Side-chain changes in a minibinder against a Deinococcus DNA-binding protein

A lone tryptophan stands out among the histidines, glutamates and nonpolar side chains that form a largely helical site on the target, a DNA-binding protein from Deinococcus. An 84-residue minibinder faces this site with its third and fourth helices. All structures and binding outcomes described here come from computation, and none has been measured.

Target sequence: MSQSKADLSIPRAVQDNACEGLRLREEHGFGGTEVGEHMAEQLAAGGALSEEEVRHVAQYFPRHAHDNLGQTGEGGDKPSRGYIAWLLWGGDEGRAWSEKAVAALDGEE

Starting binder sequence: LKEQFRKIAEKVIADPTRERLEELARLMEEIVKEEMAAGPSDAVYDKAALVIMMKSGIEKYMSGEMSRKEIIKLAKKAKRVMLN

The predicted pose of the binder on its target:
Amino acid sequence: MSQSKADLSIPRAVQDNACEGLRLREEHGFGGTEVGEHMAEQLAAGGALSEEEVRHVAQYFPRHAHDNLGQTGEGGDKPSRGYIAWLLWGGDEGRAWSEKAVAALDGEE
Amino acid sequence: LKEQFRKIAEKVIADPTRERLEELARLMEEIVKEEMAAGPSDAVYDKAALVIMMKSGIEKYMSGEMSRKEIIKLAKKAKRVMLN
């Protein structure tokens, strides 16, 4: 199995977003799924993702770009479920990072 | 297929050997293949992501990077997610 030369280290901003997503999910009792929770735990721990993992992270964002991503949900007093889920997967910084990483991986092929 | 998966998941939770973990991941892949063929959905994409995380987790567990407690936690999550 070939080793990627792309840098798959998780940026601090992505780690911070995952941590915030976990905090909000715990505080409110909603936002994301058990799978998103596991992803956020992995991102928050730092280090690097595998090639397959980072590709899957990149695929999350276009599928959910049309969700309600407001920092406040309906009624204005809680973050939206979609916003929490977005953060669990790394947030806007996670999207940018994962897309860049996938582009680098595809360039190696 | 899901009954076989449930049984192997219970065995993994009791004692996560490489053989059991590999069979668990294989059955997870089979479930995703069937469900994706029946119609993609957010739930099926979640399951597909979990297969990838399980495979990565197995390698980390075998190398000593992931603890026994951590791989069992992942297997419990797989049991909940894949059966619903």
């Amino acid at each position: 199995m070939s080793q990627s030369k792309a840098d798959l280290s998780i940026p601090r901003a992505v780690q911070d977003n995952a941590c915030e997503g976990l905090r909000l999910r715990e505080e409110h009792g909603f936002g994301g799924t058990e799978v998103g929770e596991h992803m956020a735990e992995q991102l928050a721990a730092g280090g690097a993702l595998s090639e397959e993992e980072v590709r899957h992270v990149a695929q999350y964002f276009p599928r959910h770009a049309h969700d309600n991503l407001g920092q406040t949900g309906e009624g204005g007093d809680k973050p939206s479920r979609g916003y929490i889920a977005w953060l669990l997967w790394g947030g806007d910084e996670g999207r940018a990072w994962s897309e860049k990483a996938v582009a680098a991986l595809d360039g190696e092929e | 297929l899901k009954e076989q998966f449930r049984k192997i998941a219970e065995k993994v939770i009791a004692d996560p050997t490489r053989e059991r973990l590999e069979e668990l991941a294989r059955l997870m892949e089979e479930i995703v293949k069937e469900e994706m063929a029946a119609g993609p959905s957010d739930a099926v994409y979640d399951k597909a992501a979990l297969v990838i995380m399980m495979k990565s987790g197995i390698e980390k567990y075998m190398s000593g990077e992931m603890s026994r407690k951590e791989i069992i936690k992942l297997a419990k999550k797989a049991k909940r997610v894949m059966l619903n």

Each design is made from, and compared with, the parent sequence, meaning the best one so far.

The first design changes D to R at position 46, in helix 3, and is predicted to bind far more weakly. The binder's D46 hydrogen-bonds to target T33 and rests against T33 and V35. With arginine, the binder cannot be placed reliably, perhaps because a long, positive side chain fits poorly where a short, acidic one sat.

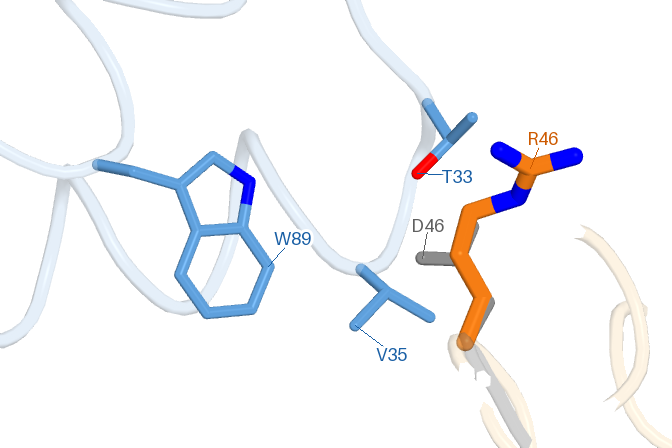
D to R at position 46, laid onto the parent's pose near target T33, V35 and W89, with the old side chain gray, the new one orange and target residues blue. Each close-up shows one of several predicted models, with close polar atoms joined by dashes; some don't hold up in repeat predictions, and the text doesn't count them.

Changing D to A at position 46 is strongly disfavored by the calculation, and again no dependable binding arrangement emerges. Alanine is small, so bulk cannot explain both results. The likelier reading is that the aspartate's hydrogen bond to target T33 helps anchor the binder. D46 stays.

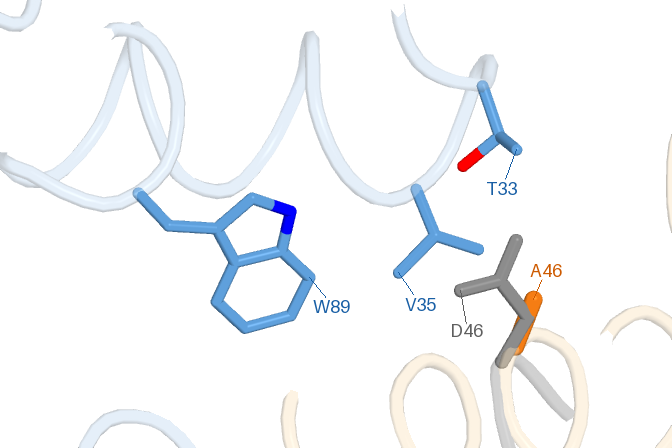
D to A at position 46, with target T33, V35 and W89.

With K to L at position 77, in helix 4, the modelled interface improves greatly. Both side chains lie against target E34 and H38. Leucine probably covers this patch better, offering a branched nonpolar surface with no charged tip to keep hydrated. L77 joins the parent sequence.

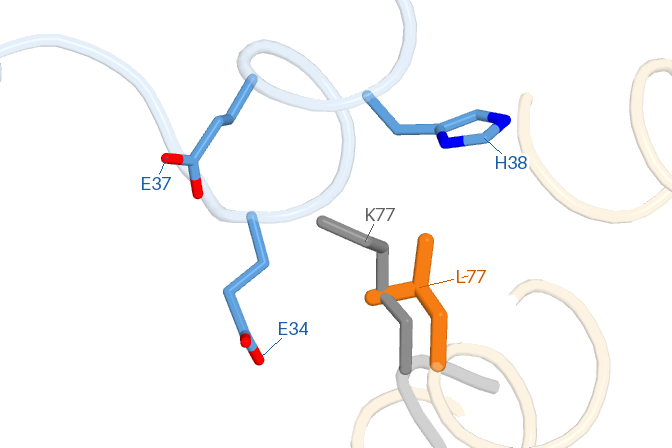
K to L at position 77, with target E34, E37 and H38.

A design combining A to L at position 49 with L to F at position 77 is expected to be a weaker binder. In helix 3, A49 touches target H56 and hydrogen-bonds to it through the backbone. Leucine loses that bond while reaching target V35, M39 and W89, and F77 adds a contact with target V35. Elsewhere, binder S56 parts from target E53, and binder K73 loses its salt bridge to target E41. The added bulk may shift the helices, though neither change can be blamed alone, and both are dropped.

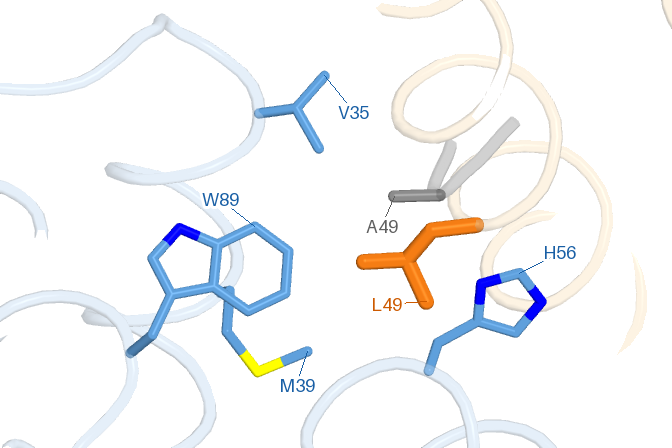
A to L at position 49, with target V35, M39, H56 and W89.

Pairing E to K at position 19 with K to E at position 79 leaves predicted binding about the same. These positions, in helices 2 and 4, make no lasting contact with the target before or after, which may be why their charges matter little. Neither change is kept.

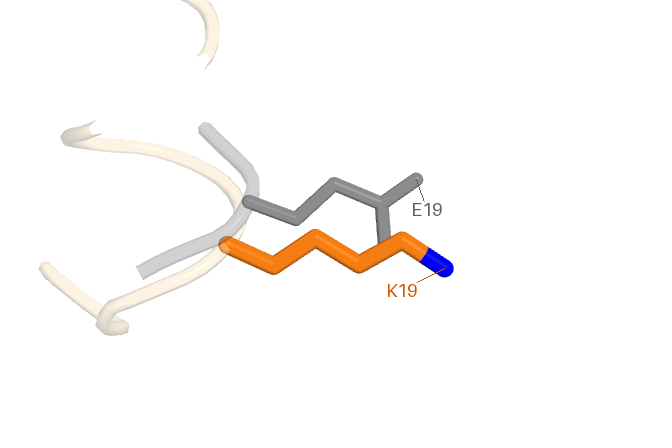
E to K at position 19, with no target residue close enough to draw.

The change of V to T at position 51, in helix 3, is favored by the calculation. Neither residue has a steady partner on the target, but binder K55 gains a salt bridge to target E52. Threonine resembles valine in shape, with a hydroxyl replacing a methyl, and might subtly alter how the helix sits. Any such effect would be indirect. T51 is carried forward.

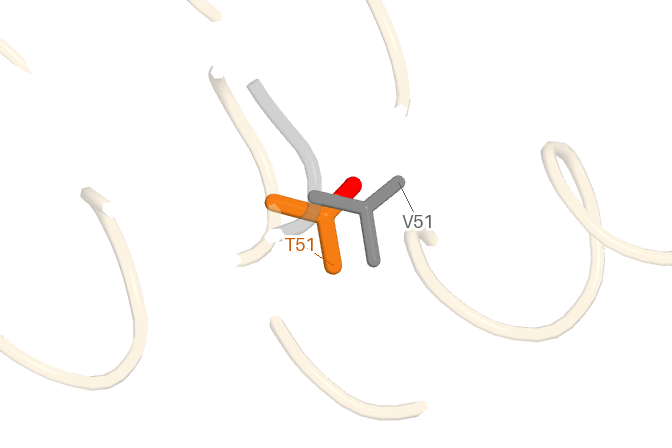
V to T at position 51, with no target residue close enough to draw.

When L changes to N at position 77, the modelled interface deteriorates sharply. Asparagine only grazes target E34 and H38, where leucine sits snugly. Together with the lysine comparison, this suggests that the position needs nonpolar surface, and L77 remains.

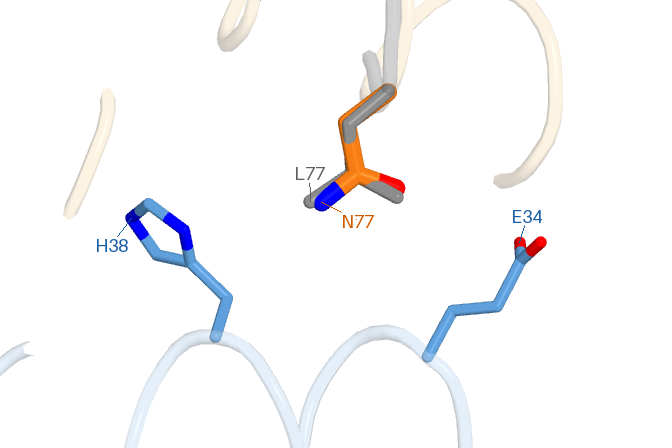
L to N at position 77, with target E34 and H38.

A design with Y to E at position 45, in helix 3, is predicted to bind about as tightly as the parent sequence. Tyrosine leans on target R63, and glutamate keeps that contact while adding a salt bridge. However, the backbone hydrogen bonds from binder positions 45 and 49 to target H56 disappear. Gain and loss may cancel, and Y45 is retained.

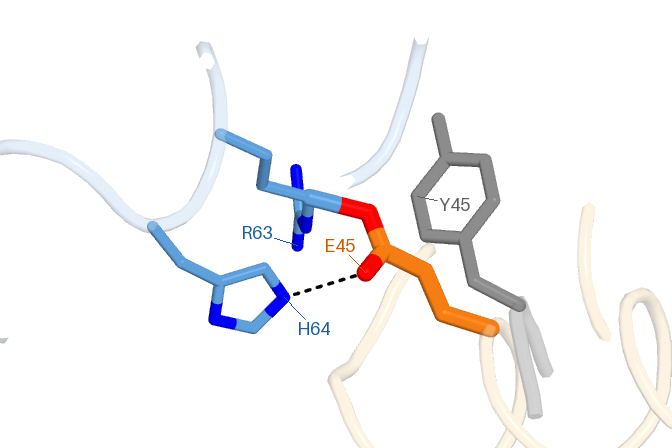
Y to E at position 45, with target R63 and H64.

Together, D to L at position 42 and A to Y at position 49, both in helix 3, are disfavored by the calculation. L42 settles against target H64, which the aspartate hardly reaches. Y49 contacts target H56, Y60 and W89 and hydrogen-bonds to R63, but gives up the backbone bond to H56. Extra contacts need not mean a better fit. The two effects cannot be separated, and neither change is adopted.

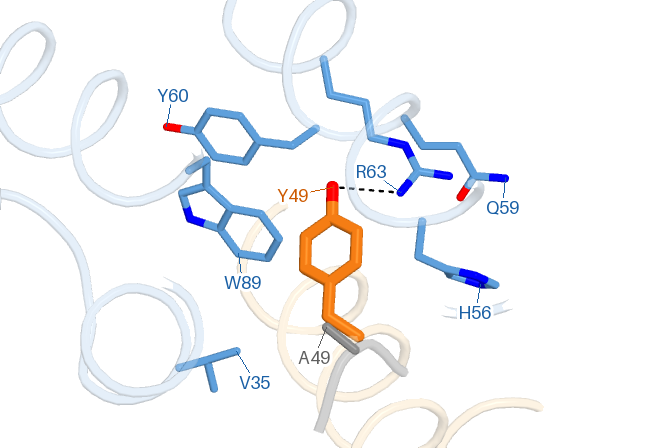
A to Y at position 49, with target V35, H56, Q59, Y60, R63 and W89.

After a change of M to V at position 53, in helix 3, the binder is predicted to bind more weakly. Methionine lies against target H38 and M39, whereas valine merely brushes these and target Q42 and E53. The short, branched side chain seems to lack the necessary reach, so M53 stays.

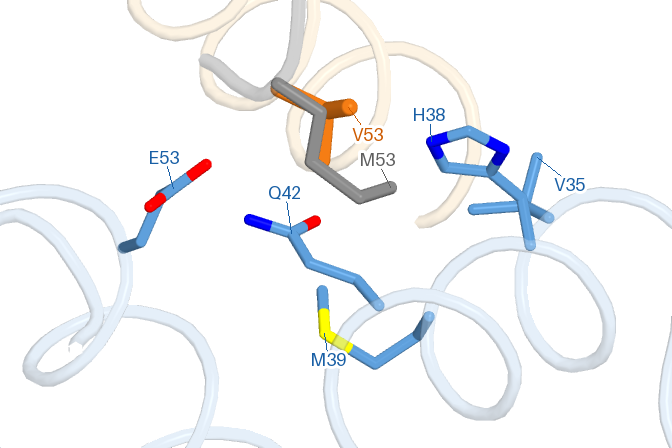
M to V at position 53, with target V35, H38, M39, Q42 and E53.

Combining L to I at position 50 with I to A at position 52 gives what is expected to be a stronger binder. Both helix 3 positions actually touch less: position 50 draws back from target V35, and position 52 leaves target H56 while staying against E52 and E53. Binder A49 also loses its backbone bond to target H56, but binder M53 now extends to target Q42 and E53. Trimming may let the helix settle differently, although neither change is tested alone. Both enter the parent sequence.

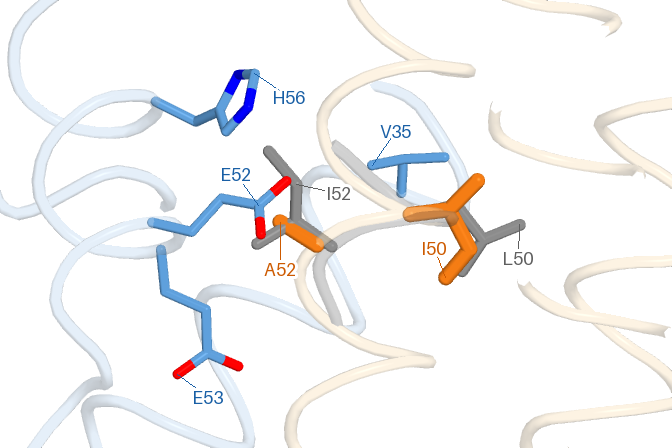
I to A at position 52 and L to I at position 50, with target V35, E52, E53 and H56.

The calculation is indifferent to M to F at position 54, in helix 3. Neither side chain consistently meets the target. Binder I50 gains contact with target V35, while binder E29 comes near the like-charged target E52, and these effects may offset each other. M54 is kept.

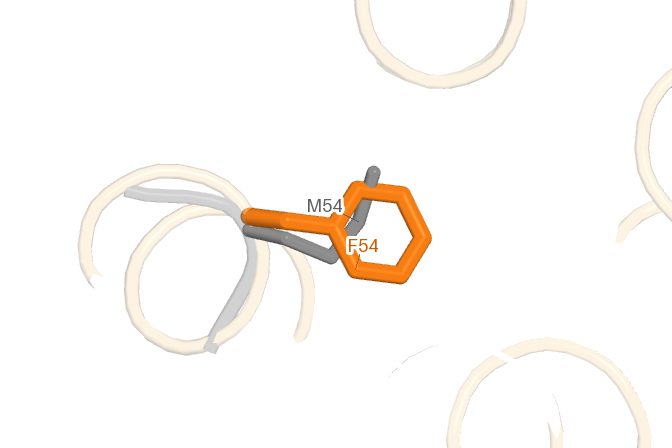
M to F at position 54, with no target residue close enough to draw.

With A to L at position 49 and K to I at position 73, the modelled interface deteriorates. Leucine again reaches beyond target H56 to V35, M39 and W89. In helix 4, isoleucine forfeits the lysine's salt bridge to target E41, and binder M53 also slips away from target Q42. Crowding, the missing charge pair or both could be responsible, and the parent sequence stands.

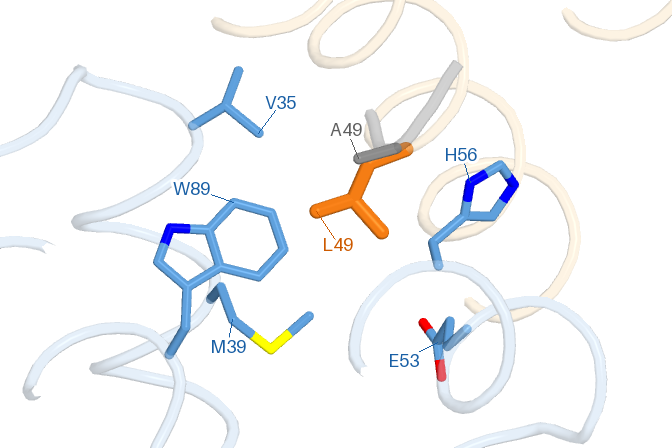
A to L at position 49, with target V35, M39, E53, H56 and W89.

Changing L to K at position 74, in helix 4, makes little difference to predicted binding. Leucine's nonpolar contact with target H38 gives way to hydrogen bonds with target H38 and Q42, apparently an even trade. The change is not carried forward.

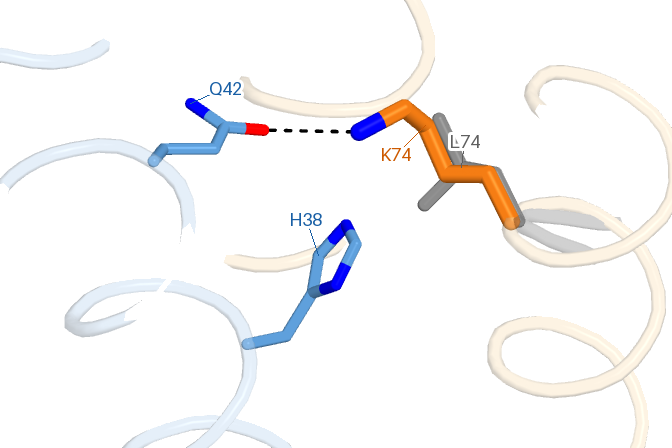
L to K at position 74, with target H38 and Q42.

The design with L to Y at position 74 is expected to be a weaker binder. Tyrosine keeps the contact with target H38 and, like lysine, hydrogen-bonds to H38 and Q42, so the contacts do not explain the result. Its rigid ring may be harder to accommodate than either leucine or lysine. L74 remains.

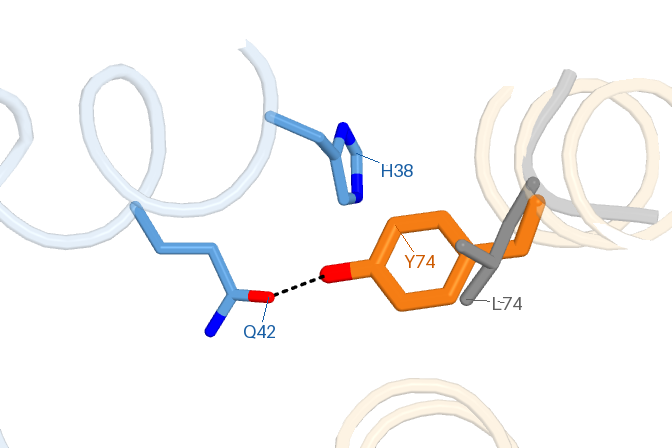
L to Y at position 74, with target H38 and Q42.

Y to Q at position 45 together with S to R at position 56 leaves the modelled interface about as good as before. Glutamine rests on target R63, as tyrosine does. Further along helix 3, serine touches only target E53, while arginine forms a salt bridge with it, hydrogen-bonds to target Q42 and the backbone of A48, and lies against target L49 and S50. Binder M53 loses its contact with target Q42, which, with the cost of ordering a long side chain, may cancel the gains. Neither change is kept.

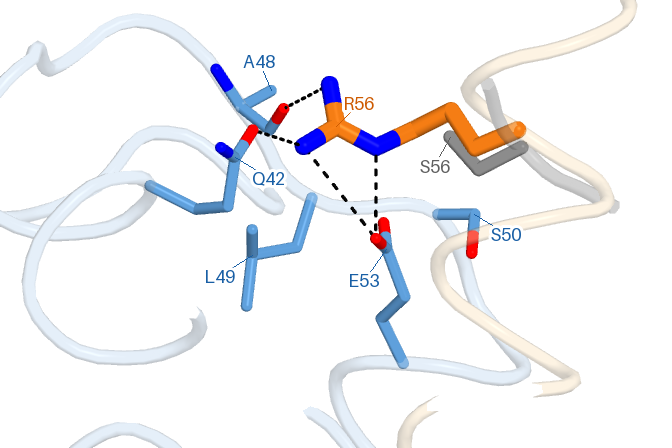
S to R at position 56, with target Q42, A48, L49, S50 and E53.

The best design overall carries L to I at position 50, V to T at position 51, I to A at position 52 and K to L at position 77. It is predicted to bind far more tightly than the starting binder, and its interface is modelled with confidence.

Final binder sequence: LKEQFRKIAEKVIADPTRERLEELARLMEEIVKEEMAAGPSDAVYDKAAITAMMKSGIEKYMSGEMSRKEIIKLAKLAKRVMLN

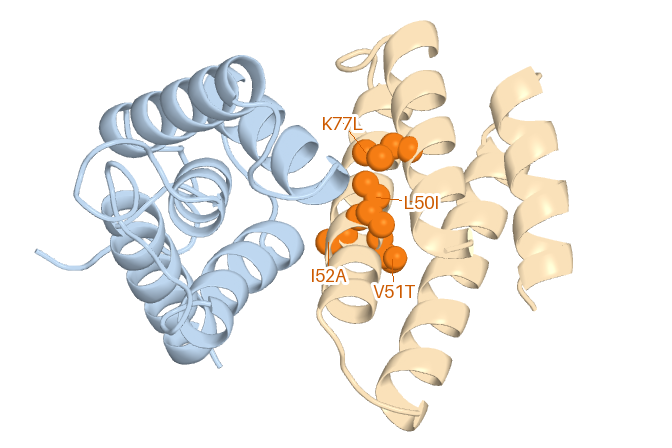
The final complex, with the target pale blue, the binder pale orange and the side chains that differ from the start as orange spheres.

Against this target, the predictions favor an aspartate at binder position 46 to hydrogen-bond with target T33, a nonpolar leucine at 77 against target E34 and H38, and a long, flexible methionine at 53 spanning target H38, M39, Q42 and E53. Around these, binder K55, K73 and R80 pair with target E52, E41 and E34, respectively, while binder V81 covers target V35. Threonine is preferred to valine at 51, and I50 and A52 are favored as a pair. Position 45 tolerates glutamate, and position 74 accepts leucine or lysine.

The calculations argue against arginine or alanine at 46, lysine or asparagine at 77, valine at 53 and tyrosine at 74. They also suggest keeping position 49 small: every design that enlarges it to reach target W89 is disfavored, although each carries a second change.